Client: Which surface of the target does this binder cover?

Consultant: The target is the 14 kDa subunit of replication protein A from ants (Formicidae). The 73-residue minibinder covers a largely helical, hydrophobic surface near its C-terminus, bordered by polar and charged side chains. All structures and binding outcomes here are computed, not measured.

Client: The target sequence is: MSDIRILGKRLAQRIGQEAIVLGRITEKSSDSKSAEITTTDDARINVTFLEPFDNTSGYIEVRGTVKSKSTMSCSSFVCFPPSMTKDFDSNGYNTMVNVRCAVGNQLEGVFYGD

The starting binder is: NNVKFSKAFHKALKKHLKELDPILKKHPDKNGEVSEKGQAKILNAIKNFAKKEGLSKREVAGLHDIVLTGFLQ

Each variant is compared with the baseline, the best design so far. What happens to binding with I to A at position 66, a residue in the binder's third helix with no lasting target contact?

Consultant: It likely stays put, so the baseline stands. Alanine makes no lasting contact either, which probably explains the indifference, although binder I46 gains contact with target F111.

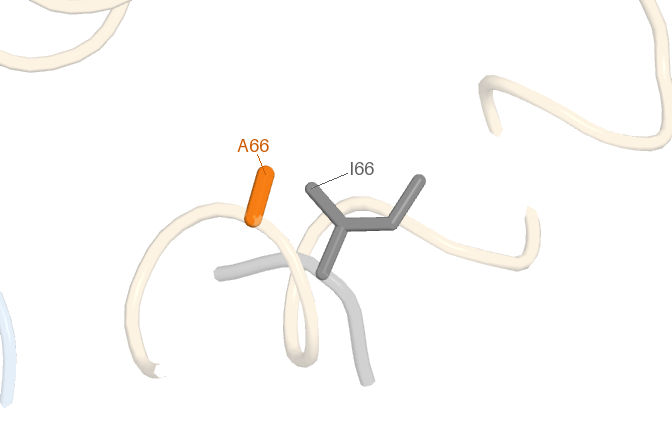
I to A at position 66, with the old side chain gray and the new one orange; target residues, blue in close-ups, are too distant to appear. These views use one predicted model apiece and draw its polar contacts as dashes; some don't hold up in repeat predictions, and the text doesn't count them.

Client: L72, in the binder's tail, rests against target F80 and F88. Does L to V at position 72 weaken or strengthen the grip?

Consultant: Neither, the predicted grip is essentially unchanged, and leucine stays. The shorter valine loses both rings, but binder F71 picks up target F80 and T85, perhaps compensating.

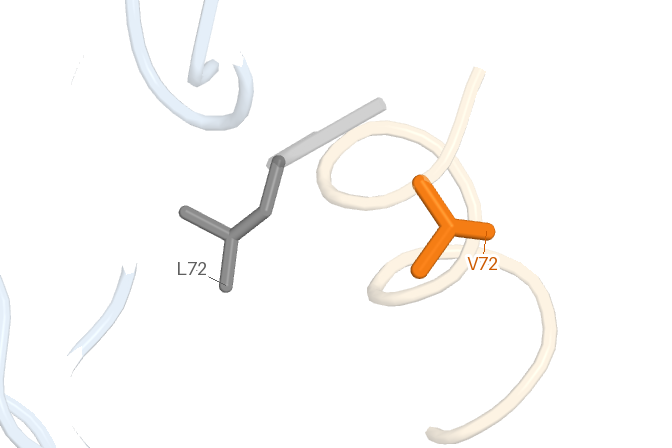
L to V at position 72, with the old binder overlaid on the new pose and no target residue near enough to draw.

Client: A50, in the binder's second helix, touches target F111. Would A to I at position 50 disrupt binding?

Consultant: No, it is predicted to enhance binding, and this becomes the baseline. Isoleucine also meets F111, plausibly covering more of the ring. The binder shifts too: its L43 and I46 gain target V110, while its I46, K47 and K57 lose L107, V110 and F111 respectively. The benefit may therefore be partly indirect.

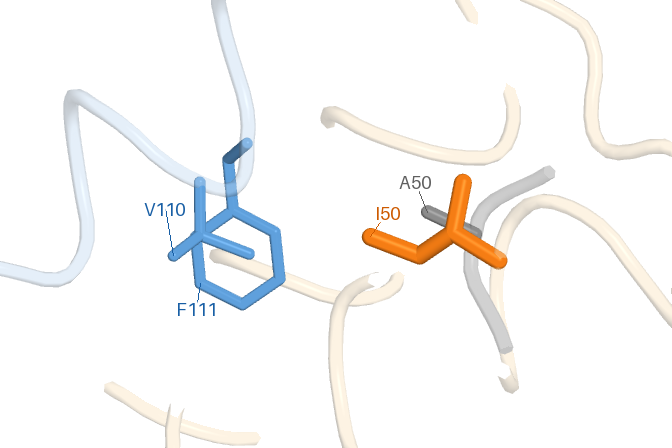
A to I at position 50, with target V110 and F111.

Client: Binder loop residue E33 forms a salt bridge with target R10. What happens with E to T at position 33?

Consultant: Binding likely goes down. Threonine is short and neutral and finds no stable partner, so the missing charge pair is the probable cause. Glutamate stays.

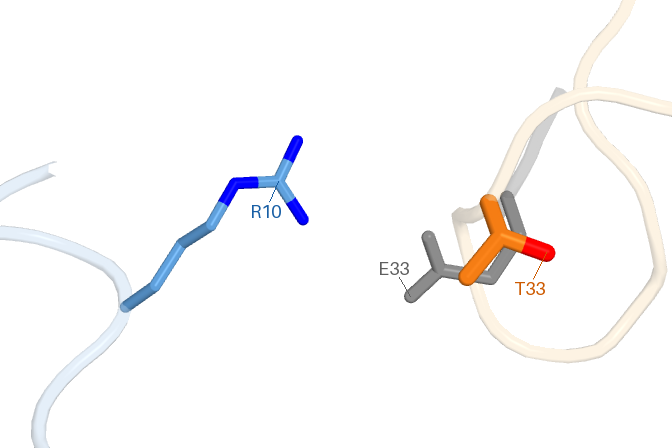
E to T at position 33, with target R10.

Client: Its loop neighbour V34 sits against target A102. Does V to I at position 34 weaken or strengthen the grip?

Consultant: It weakens the predicted grip, so valine remains. Isoleucine still touches A102, and the contacts do not explain the loss.

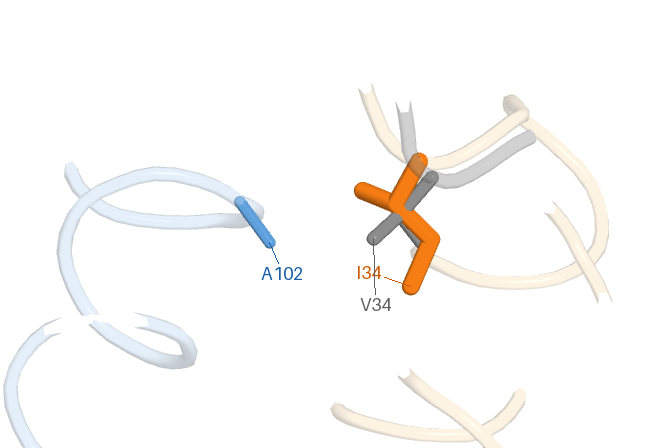
V to I at position 34, with target A102.

Client: Q39, in the binder's second helix, touches target V103 and hydrogen-bonds to Q106. Would Q to R at position 39 disrupt binding?

Consultant: Yes, binding is expected to suffer, and glutamine is kept. Arginine lies against target A102 and V103 but lacks the bond to Q106, which the added packing apparently cannot replace.

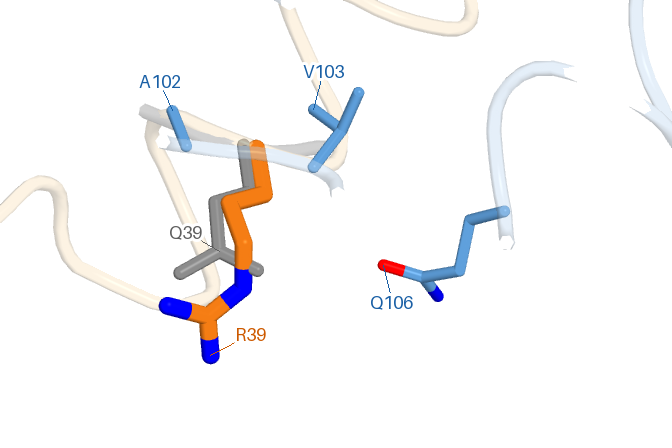
Q to R at position 39, with target A102, V103 and Q106.

Client: L17, in the binder's first helix, nestles against target G92, T95 and M96. What happens with L to W at position 17?

Consultant: Binding likely goes down, so leucine stays. Tryptophan keeps T95 and reaches target V99 but leaves G92 and M96, and the binder's tail rearranges its contacts. The ring may be too bulky to sit where leucine does.

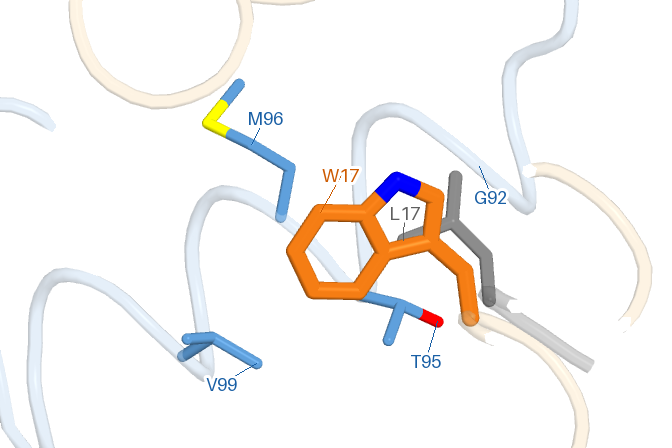
L to W at position 17, with target G92, T95, M96 and V99.

Client: In the baseline, L68 of the binder's third helix has a backbone hydrogen bond with target R100. Does L to E at position 68 weaken or strengthen the grip?

Consultant: It strengthens the modelled grip, and the mutation joins I50 in the baseline. Glutamate forms a salt bridge with R100. It also comes near the negative target E108, but the attraction seems to outweigh that repulsion.

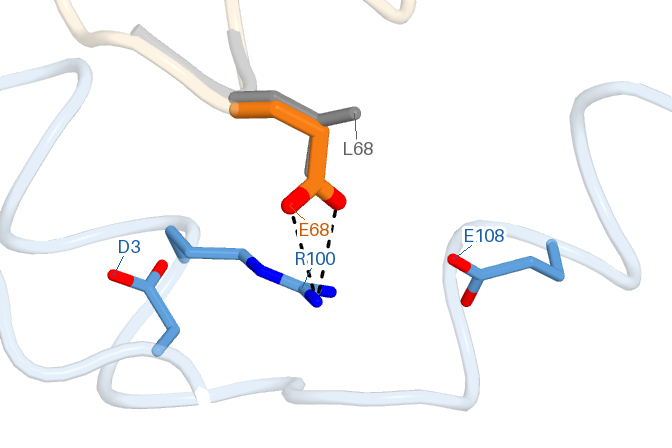
L to E at position 68, with target D3, R100 and E108.

Client: Binder Q39 now touches target A102 and V103 and still bonds to Q106. Would Q to H at position 39 disrupt binding?

Consultant: Yes, predicted binding falls sharply, and glutamine stays. Histidine keeps the packing but hydrogen-bonds to the A102 backbone instead. Both replacements at this position lose Q106, suggesting that glutamine's flexible amide matters for reaching that particular partner.

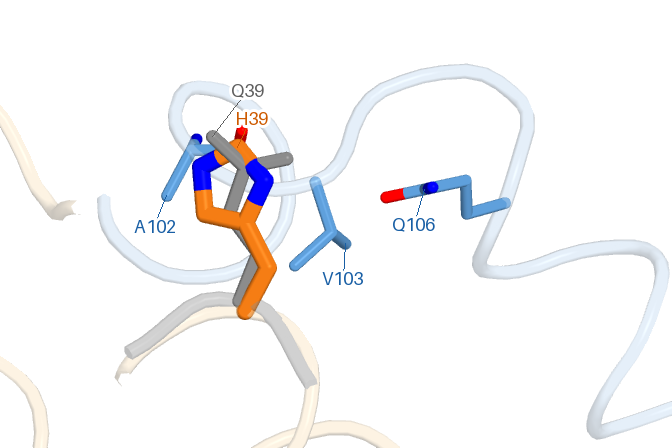
Q to H at position 39, with target A102, V103 and Q106.

Client: V67, in the binder's third helix, contacts target R100 and F111. What happens with V to I at position 67?

Consultant: Binding likely stays put, as does the baseline. Isoleucine keeps F111 and drops R100; the extra carbon seems too little to reach new partners.

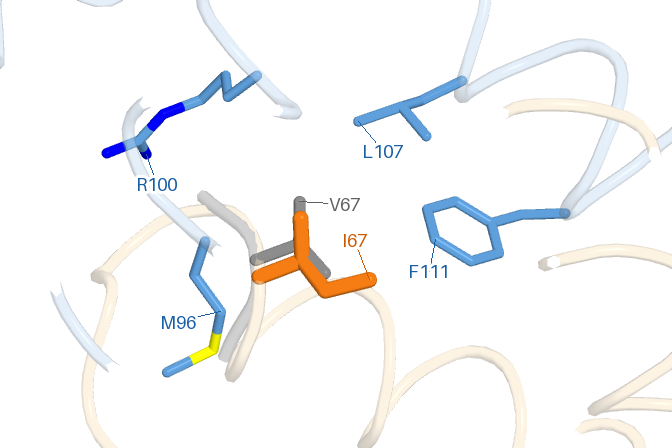
V to I at position 67, with target M96, R100, L107 and F111.

Client: L63, on the same helix, leans on target F111. Does L to T at position 63 weaken or strengthen the grip?

Consultant: It greatly weakens the predicted grip, so leucine remains. Threonine loses touch with the target, and the binder shifts. Its H64 leaves target F111 and its Q39 leaves V103, though contacts form with target V99 and L107. Leucine probably helps seat the helix on F111, which a short, polar side chain does poorly.

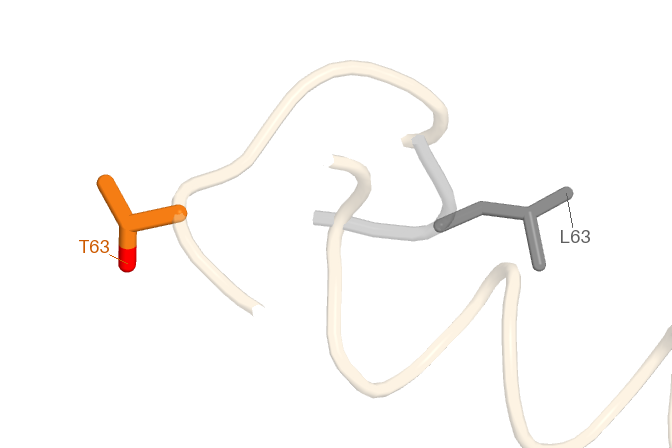
L to T at position 63, with the old binder overlaid on the new pose and no target residue near enough to draw.

Client: L24, in the binder's first helix, covers target N98 and V99. Would L to D at position 24 disrupt binding?

Consultant: Yes, severely, by the prediction, and the baseline holds. Aspartate only grazes target R10 and N98. The salt bridge from binder E33 to R10 also disappears, along with some packing by binder L17 and Q39. A charge on this hydrophobic spot probably unsettles the surrounding interface.

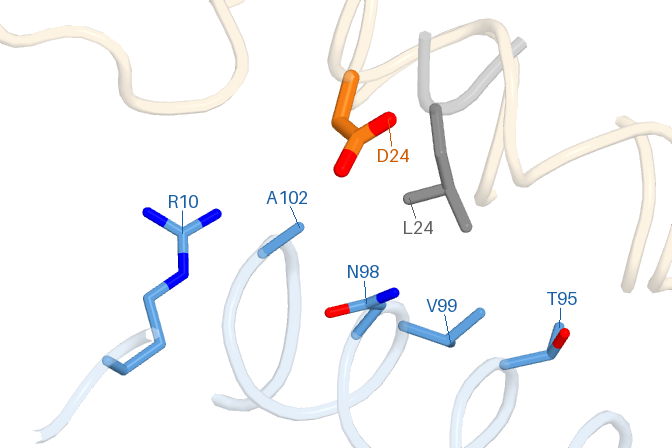
L to D at position 24, with target R10, T95, N98, V99 and A102.

Client: For that same leucine over target N98 and V99, what happens with L to S at position 24?

Consultant: Binding likely goes down, though less than with aspartate, and leucine is kept. Serine makes no lasting contact but spares the other interactions. Together, the variants suggest that losing leucine's packing is costly and a negative charge adds to the cost.

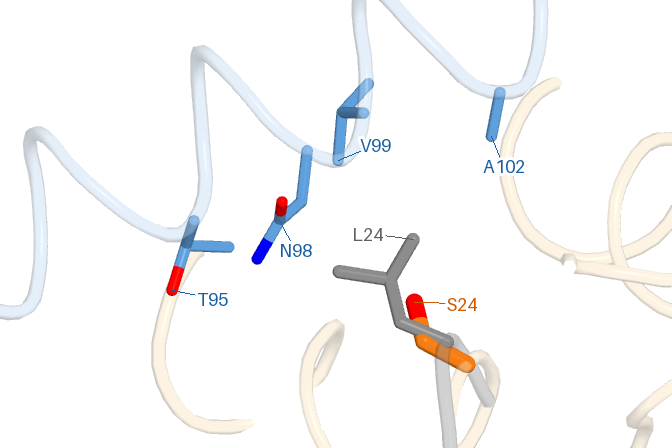
L to S at position 24, with target T95, N98, V99 and A102.

Client: Binder V67 still contacts target R100 and F111. Does V to F at position 67 weaken or strengthen the grip?

Consultant: It strengthens the computed grip, and F67 enters the baseline. The ring spans target M96, V99, L107 and F111, while binder H64 gains a hydrogen bond to R100. Phenylalanine appears to fill a hydrophobic hollow that valine and isoleucine cannot.

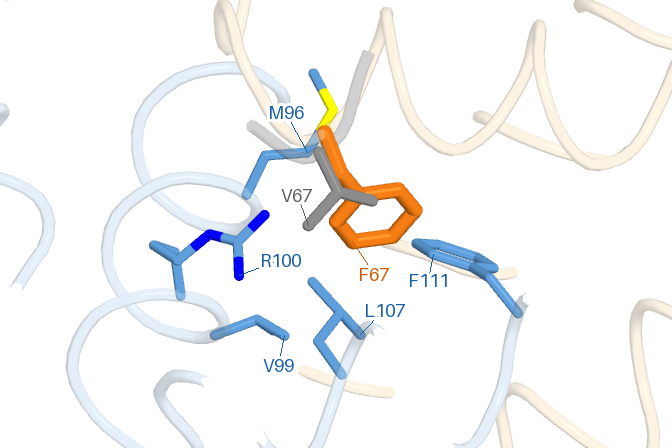
V to F at position 67, with target M96, V99, R100, L107 and F111.

Client: I42, in the binder's second helix, lies against target V99 and V103. Would I to S at position 42 disrupt binding?

Consultant: No, predicted binding looks undisturbed, and the baseline keeps isoleucine. Serine gives up both contacts, so they may contribute little, though the contacts alone do not show why.

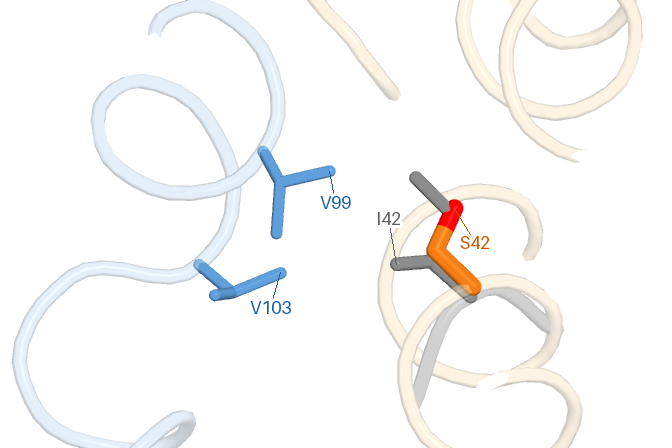
I to S at position 42, with target V99 and V103.

Client: F71, in the binder's tail, touches target F88. What happens with F to H at position 71?

Consultant: Binding likely stays put, and phenylalanine remains. Histidine loses F88 and merely brushes target M96. As with position 72, this suggests that the tail is a tolerant part of the interface.

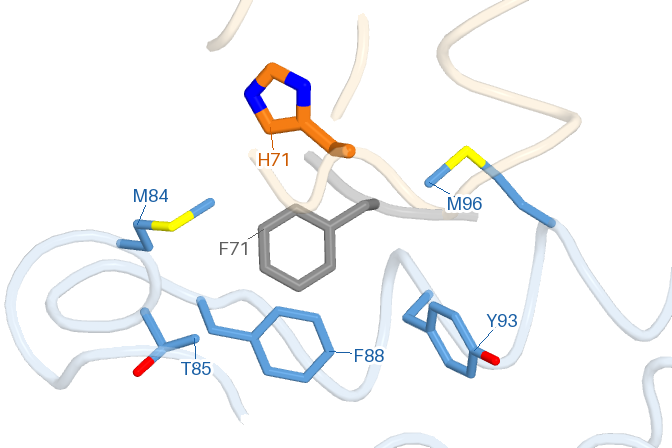
F to H at position 71, with target M84, T85, F88, Y93 and M96.

Client: In the present baseline, binder I66 rests against target M96. Does I to A at position 66 weaken or strengthen the grip here?

Consultant: It strengthens the predicted grip and is carried forward. Alanine only skims M96. Binder E68 gains a hydrogen bond to target S2 and binder I46 gains F111, while binder H64 loses its bond to R100. This mutation is neutral in the starting design, so context matters: perhaps a small residue lets the helix settle once F67 and E68 sit beside it, though no variant isolates that.

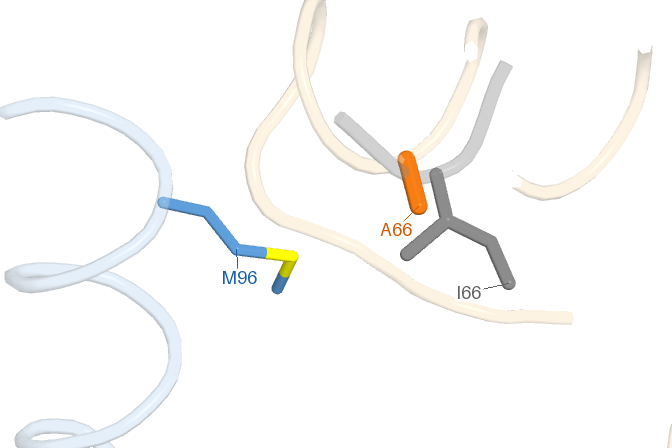
I to A at position 66, with target M96.

Client: Which design ranks best overall?

Consultant: The one combining A to I at position 50, I to A at position 66, V to F at position 67 and L to E at position 68. It is predicted to bind far better than the start, with a confidently modelled interface.

Its sequence is: NNVKFSKAFHKALKKHLKELDPILKKHPDKNGEVSEKGQAKILNAIKNFIKKEGLSKREVAGLHDAFETGFLQ

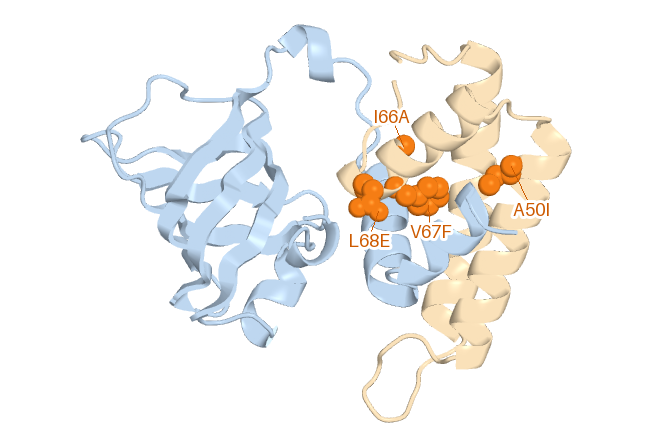
The final complex, with the target pale blue, the binder pale orange and the side chains that differ from the start as orange spheres.

Client: What does this target want from a binder?

Consultant: The predictions favor hydrophobic cover around target F111: isoleucine at binder position 50, leucine at 63 and phenylalanine at 67, with a small alanine at 66 in that setting. They also favor leucines at 17 and 24 along the target helix, and valine at 34. Around this core, they favor matched polar partners: binder E33 with target R10, binder E68 with target R100, and binder Q39 with target Q106.

Binder positions 42, 71 and 72 appear to tolerate the mutations tried. The predictions argue against extra bulk at 17 or 34, short polar residues at 24 or 63, especially a negative charge at 24, and replacements at 39 that give up the hydrogen bond to Q106.